Substitutions in an antibody Fv designed against coenzyme F420H(2) oxidase

The target is coenzyme F420H(2) oxidase (fprA) from Methanobrevibacter arboriphilus: VTIVYDTMHYSTQKMAHEIAEGIMAEGYDVEMFFLHEDERSEIVKSILDSKAIAIGAPTINDEPYPSIGDLMYYLKGLRFERTGIKRKAVTFGSMGGKGGTPASLGKDLGEYGFDVVDTCEVYYVPDEEENKACFKLGQKLVEEAKKI

The starting Fv, numbered sequentially along each chain, is: VH: QVQLVQSGAEVKKPGASVKVSCKASGYTFTHYYIHWVRQAPGQGLEWMGRINPSSGSTKYAPRLQDRVTMTRDTSTSTVYMELSSLRSEDTAVYYCARFGYYDSSFDYWGQGTTVTVSS VL: DVVMTQSPLSLPVTLGQPASISCKSSQSLVYSDGNTYLNWFQQRPGQSPRRLIYKVSNRDSGVPDRFSGSGSGTDFTLKISRVEAEDVGVYYCMQGTHFPYTFGQGTRLEIK

All structures, and the effects of substitutions inferred from them, are computed rather than measured.

Variant 1 makes heavy-chain F99->V/G100->S/D103->G/S105->Y in CDR-H3 of the starting design, which cannot be placed reliably on the target. There is reason to expect much stronger binding, and this becomes the running best. Of the new residues, only S100 holds a contact, a backbone hydrogen bond to target Q13. A better loop shape may be responsible, though no substitution is isolated.

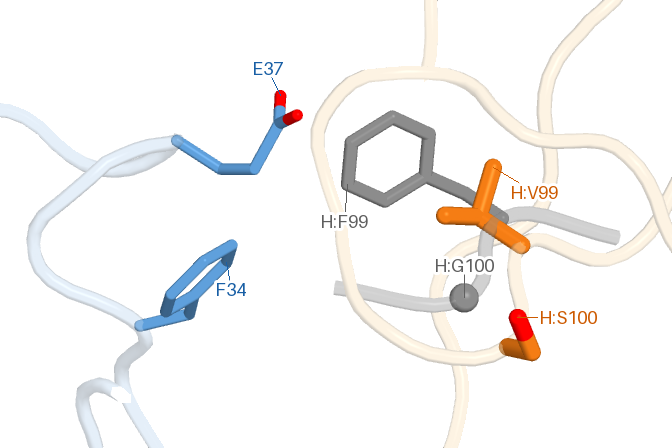
Heavy-chain F99->V/G100->S near target F34 and E37, with old side chains gray, new ones orange and target residues blue. These views use one predicted model apiece and draw its polar contacts as dashes; the text follows the consensus of the predictions, so the two can differ.

Variant 2, heavy-chain V99->L/S104->T/Y105->P, replaces residues without stable target contacts. It will probably lose predicted affinity and is dropped. T104 grazes target M8, and the heavy-chain S100 bond to target Q13 disappears, perhaps because proline constrains the loop.

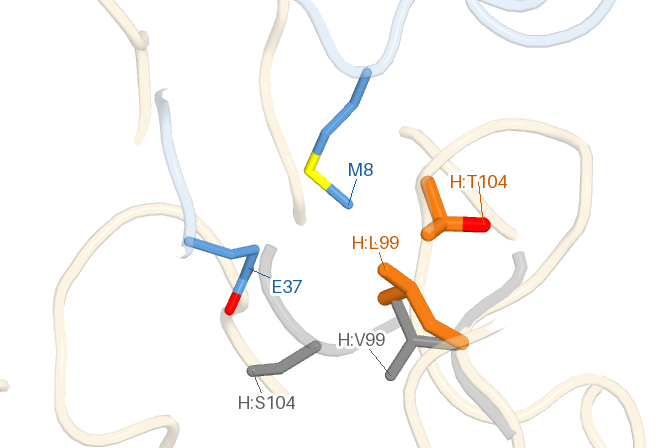
Heavy-chain V99->L/S104->T near target M8 and E37.

Variant 3, heavy-chain S100->Y, replaces the serine bonded to target Q13. The change seems to hurt predicted binding, so serine stays. The backbone bond survives, but heavy-chain H31 leaves target M32 while heavy-chain Y102 gains a hydrogen bond to target H36, suggesting that the larger side chain shifts the interface.

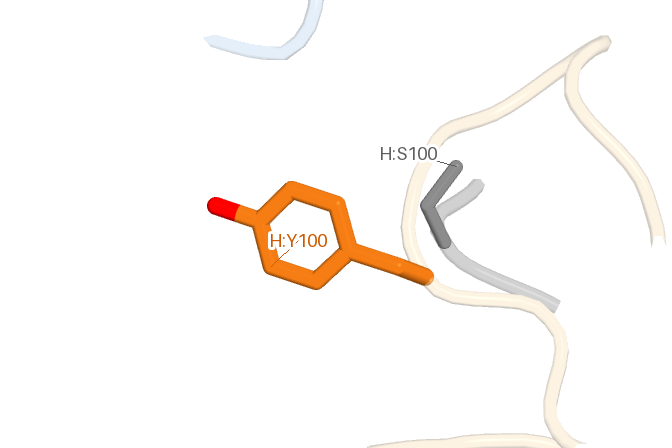
Heavy-chain S100->Y, with no target residue close enough to draw.

Variant 4 combines heavy-chain Y102->W with light-chain K55->E/F99->R. Of the old residues, only Y102 contacts the target, at H9. Stronger binding is expected, and all three are kept. W102 lies against target F34 and H36, and R99, in CDR-L3, forms a salt bridge with target E37. Both the broader ring and the complementary charge plausibly contribute.

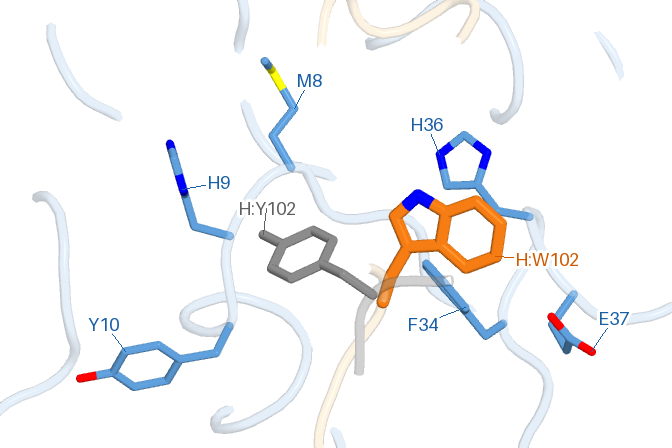
Heavy-chain Y102->W near target H9, F34, H36 and E37.

Variant 5 combines heavy-chain Y105->G with light-chain E55->K/R99->F. Of these, only R99 engages the target, at E37. The variant is predicted to lose affinity and is dropped. None of the replacements holds a contact, and the salt bridge to E37 disappears along with one between heavy-chain K59 and target E39. Lost charge pairing is a likely cause.

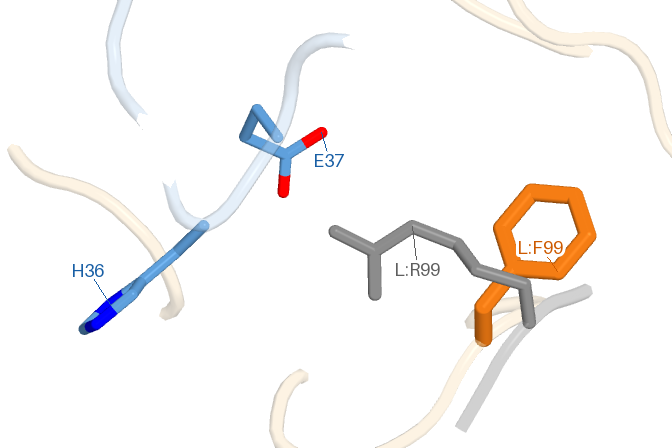
Light-chain R99->F near target H36 and E37.

Variant 6 combines heavy-chain V99->M/Y105->G with light-chain D33->Y/R59->L. Beforehand only D33, in CDR-L1, contacts the target, at Y65. The change seems to help predicted binding slightly and is carried forward. Y33 hydrogen-bonds to target D6 and S67 and rests against M8, H36 and Y65, while heavy-chain T28 and H31 gain contacts with target helix residues E21 and H17. The wider coverage may explain the gain.

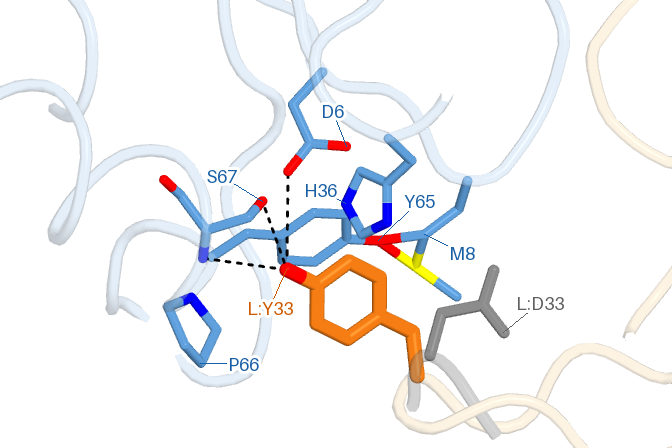
Light-chain D33->Y near target D6, M8, H36, Y65 and S67.

Variant 7, heavy-chain M99->F, replaces a methionine with no lasting target contact. There is reason to expect weaker binding, so methionine stays. F99 reaches target F34 and E37, but those helix contacts vanish and heavy-chain R50 loses its packing against E37. The rigid ring may gain its place at the expense of other loops.

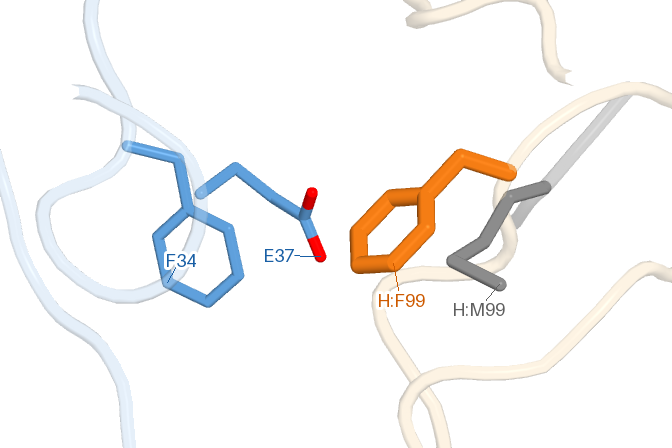
Heavy-chain M99->F near target F34 and E37.

Variant 8 combines heavy-chain M99->I/S100->Y with light-chain Y37->W. Beforehand M99 has no stable partner, S100 bonds to target Q13 and Y37 brushes target M8. The variant is predicted to roughly keep the affinity of the running best and is not adopted. Y100 retains the backbone bond, I99 and W37 hold no contacts, and heavy-chain W102 loses target E37, apparently at little net cost.

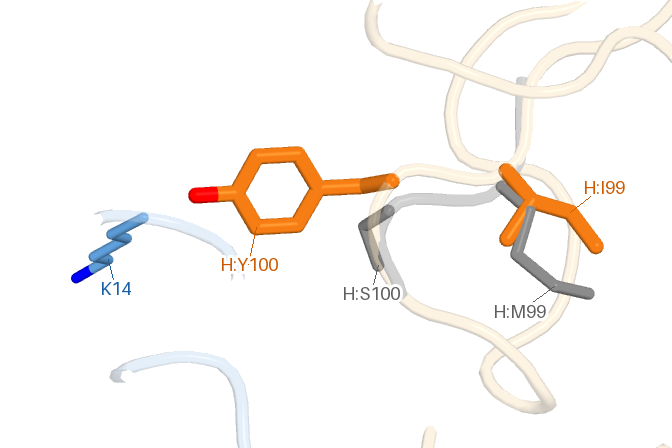
Heavy-chain M99->I/S100->Y near target K14.

Variant 9 combines heavy-chain M99->V with light-chain Y33->D/E55->K. Among these, only Y33 engages the target, at D6, M8, H36, Y65 and S67. The change seems to do almost nothing to predicted binding, and the running best stands. D33 touches only Y65, so the tyrosine's extra contacts may matter less than they appear to.

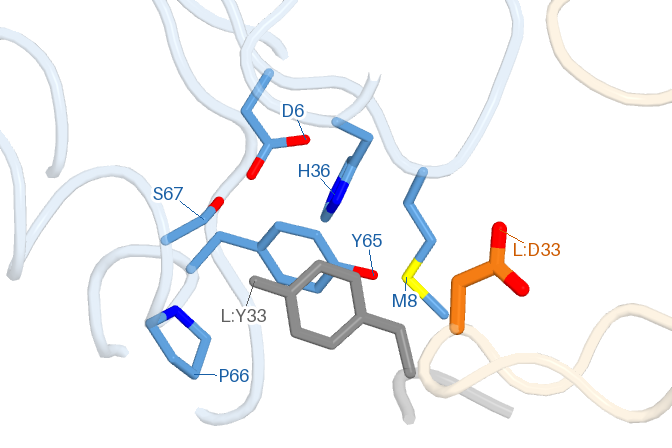
Light-chain Y33->D near target D6, M8, H36, Y65 and S67.

Variant 10 is heavy-chain S55->G/M99->V/S100->Y. S55, in CDR-H2, lies against target strand residue F33, M99 lacks a partner, and S100 bonds to target Q13. Slightly weaker binding is expected, and the variant is dropped. The Q13 bond persists, but G55 only grazes target E31 and heavy-chain S57 loses its hydrogen bond to target E42. Glycine may loosen CDR-H2.

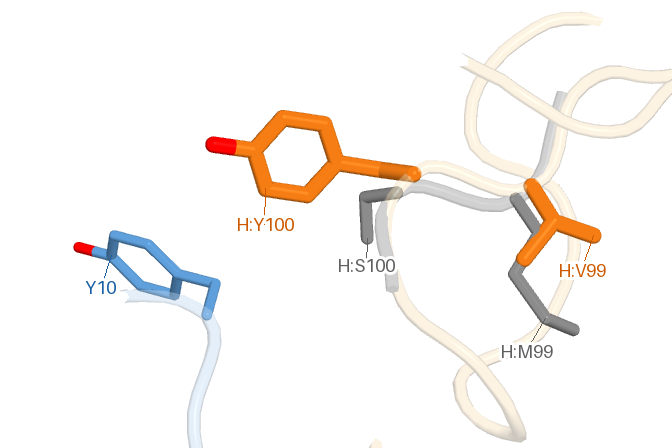
Heavy-chain M99->V/S100->Y near target Y10.

Variant 11 combines heavy-chain S100->Y with light-chain S32->T. The first serine bonds to target Q13, and the second has no stable contact. The variant is predicted to gain a little affinity and becomes the running best. Y100 keeps the backbone bond and T32 adds no contact, so the contacts do not explain the gain. Since tyrosine alone fares worse in variant 3, its effect probably depends on the surrounding sequence.

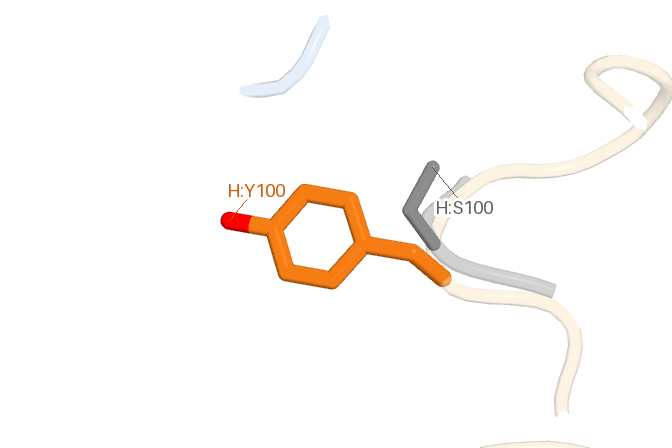
Heavy-chain S100->Y, with no target residue within drawing range.

Variant 12 combines heavy-chain S55->T/M99->I with light-chain T32->S. Of these, only S55 touches the target, at E31 and F33. The change seems to hurt predicted binding greatly and is dropped. T55 keeps both contacts, and I99 and S32 make none. However, heavy-chain S54 leaves E31, and heavy-chain Y101 loses hydrogen bonds to the target backbone at T7 and M8. The branched side chains may distort their loops, though neither is tested alone.

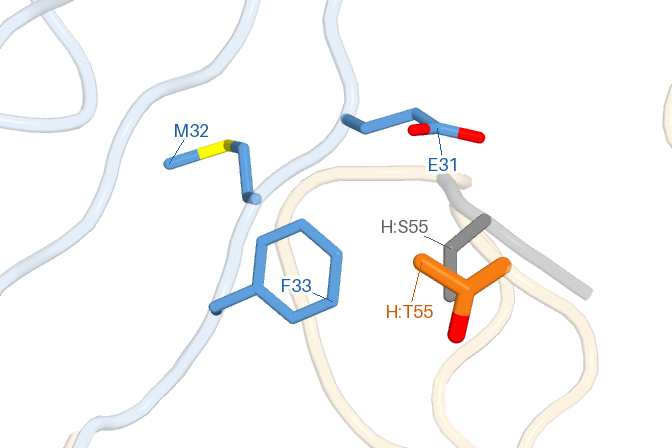
Heavy-chain S55->T near target E31, M32 and F33.

Variant 13 combines heavy-chain Y100->G, at the bond to target Q13, with light-chain T32->S, at a position without stable contacts. There is reason to expect weaker binding, and neither is kept. G100 merely brushes Q13, and S32 grazes target Y65. A more flexible backbone may hold the hydrogen bond poorly.

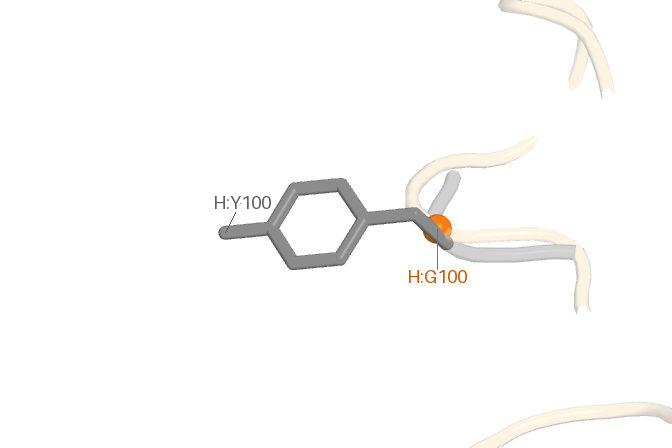
Heavy-chain Y100->G, with no target residue close enough to draw.

Variant 14 combines heavy-chain M99->R with light-chain T32->S, replacing residues without persistent target contacts. It is predicted to lose affinity and is dropped. R99 finds no target partner, and S32 skims target H36 and Y65. Heavy-chain K59 and Y101 lose bonds to the target backbone at E37 and T7, respectively, perhaps because the added charge is poorly accommodated.

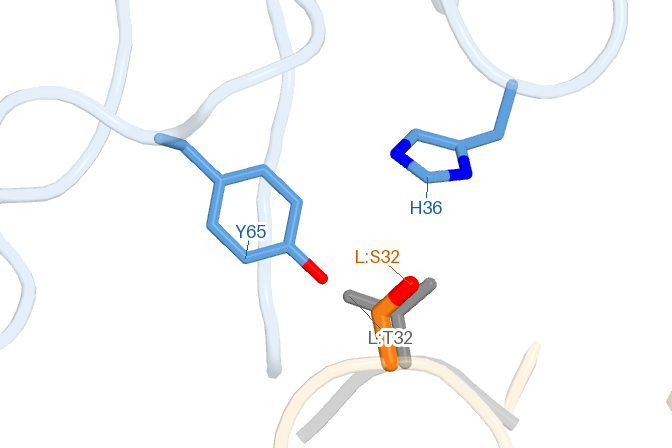
Light-chain T32->S near target H36 and Y65.

The best design overall is variant 11, with heavy-chain F99->M/G100->Y/Y102->W/D103->G/S105->G and light-chain S32->T/D33->Y/K55->E/R59->L/F99->R. Its predicted binding is far better than that of the start, and its interface is modelled with moderate confidence. Its sequence is: VH: QVQLVQSGAEVKKPGASVKVSCKASGYTFTHYYIHWVRQAPGQGLEWMGRINPSSGSTKYAPRLQDRVTMTRDTSTSTVYMELSSLRSEDTAVYYCARMYYWGSGFDYWGQGTTVTVSS VL: DVVMTQSPLSLPVTLGQPASISCKSSQSLVYTYGNTYLNWFQQRPGQSPRRLIYEVSNLDSGVPDRFSGSGSGTDFTLKISRVEAEDVGVYYCMQGTHRPYTFGQGTRLEIK

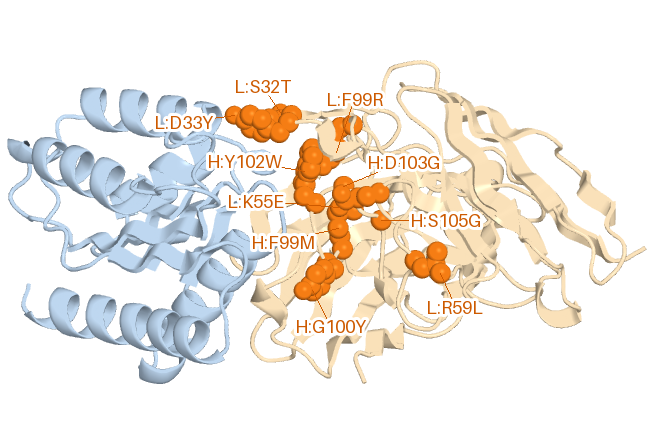
The final complex, with the target pale blue, the binder pale orange and side chains that differ from the start as orange spheres.

Against this target, the predictions favor positive charge facing the acidic loop E37, D38 and E39, supplied by heavy-chain R50 and K59 and light-chain R99. They also favor aromatics, with heavy-chain Y101 along target T7 to Y10, heavy-chain W102 against target F34 and H36, and light-chain Y31 beside that histidine. Polar heavy-chain T28 and H31 hold the target helix at H17 and E21, while small polar heavy-chain N52, S54 and S55 follow the target strand from E31 to F33.

Heavy-chain position 100 bonds to target Q13 through its backbone, as either serine or tyrosine. On the heavy chain, the predictions disfavor phenylalanine at 99 and, less certainly because other substitutions accompany them, arginine at 99, glycine at 100, and glycine or threonine at 55. They favor preserving the fit across all the contacting loops over adding contacts at any one residue.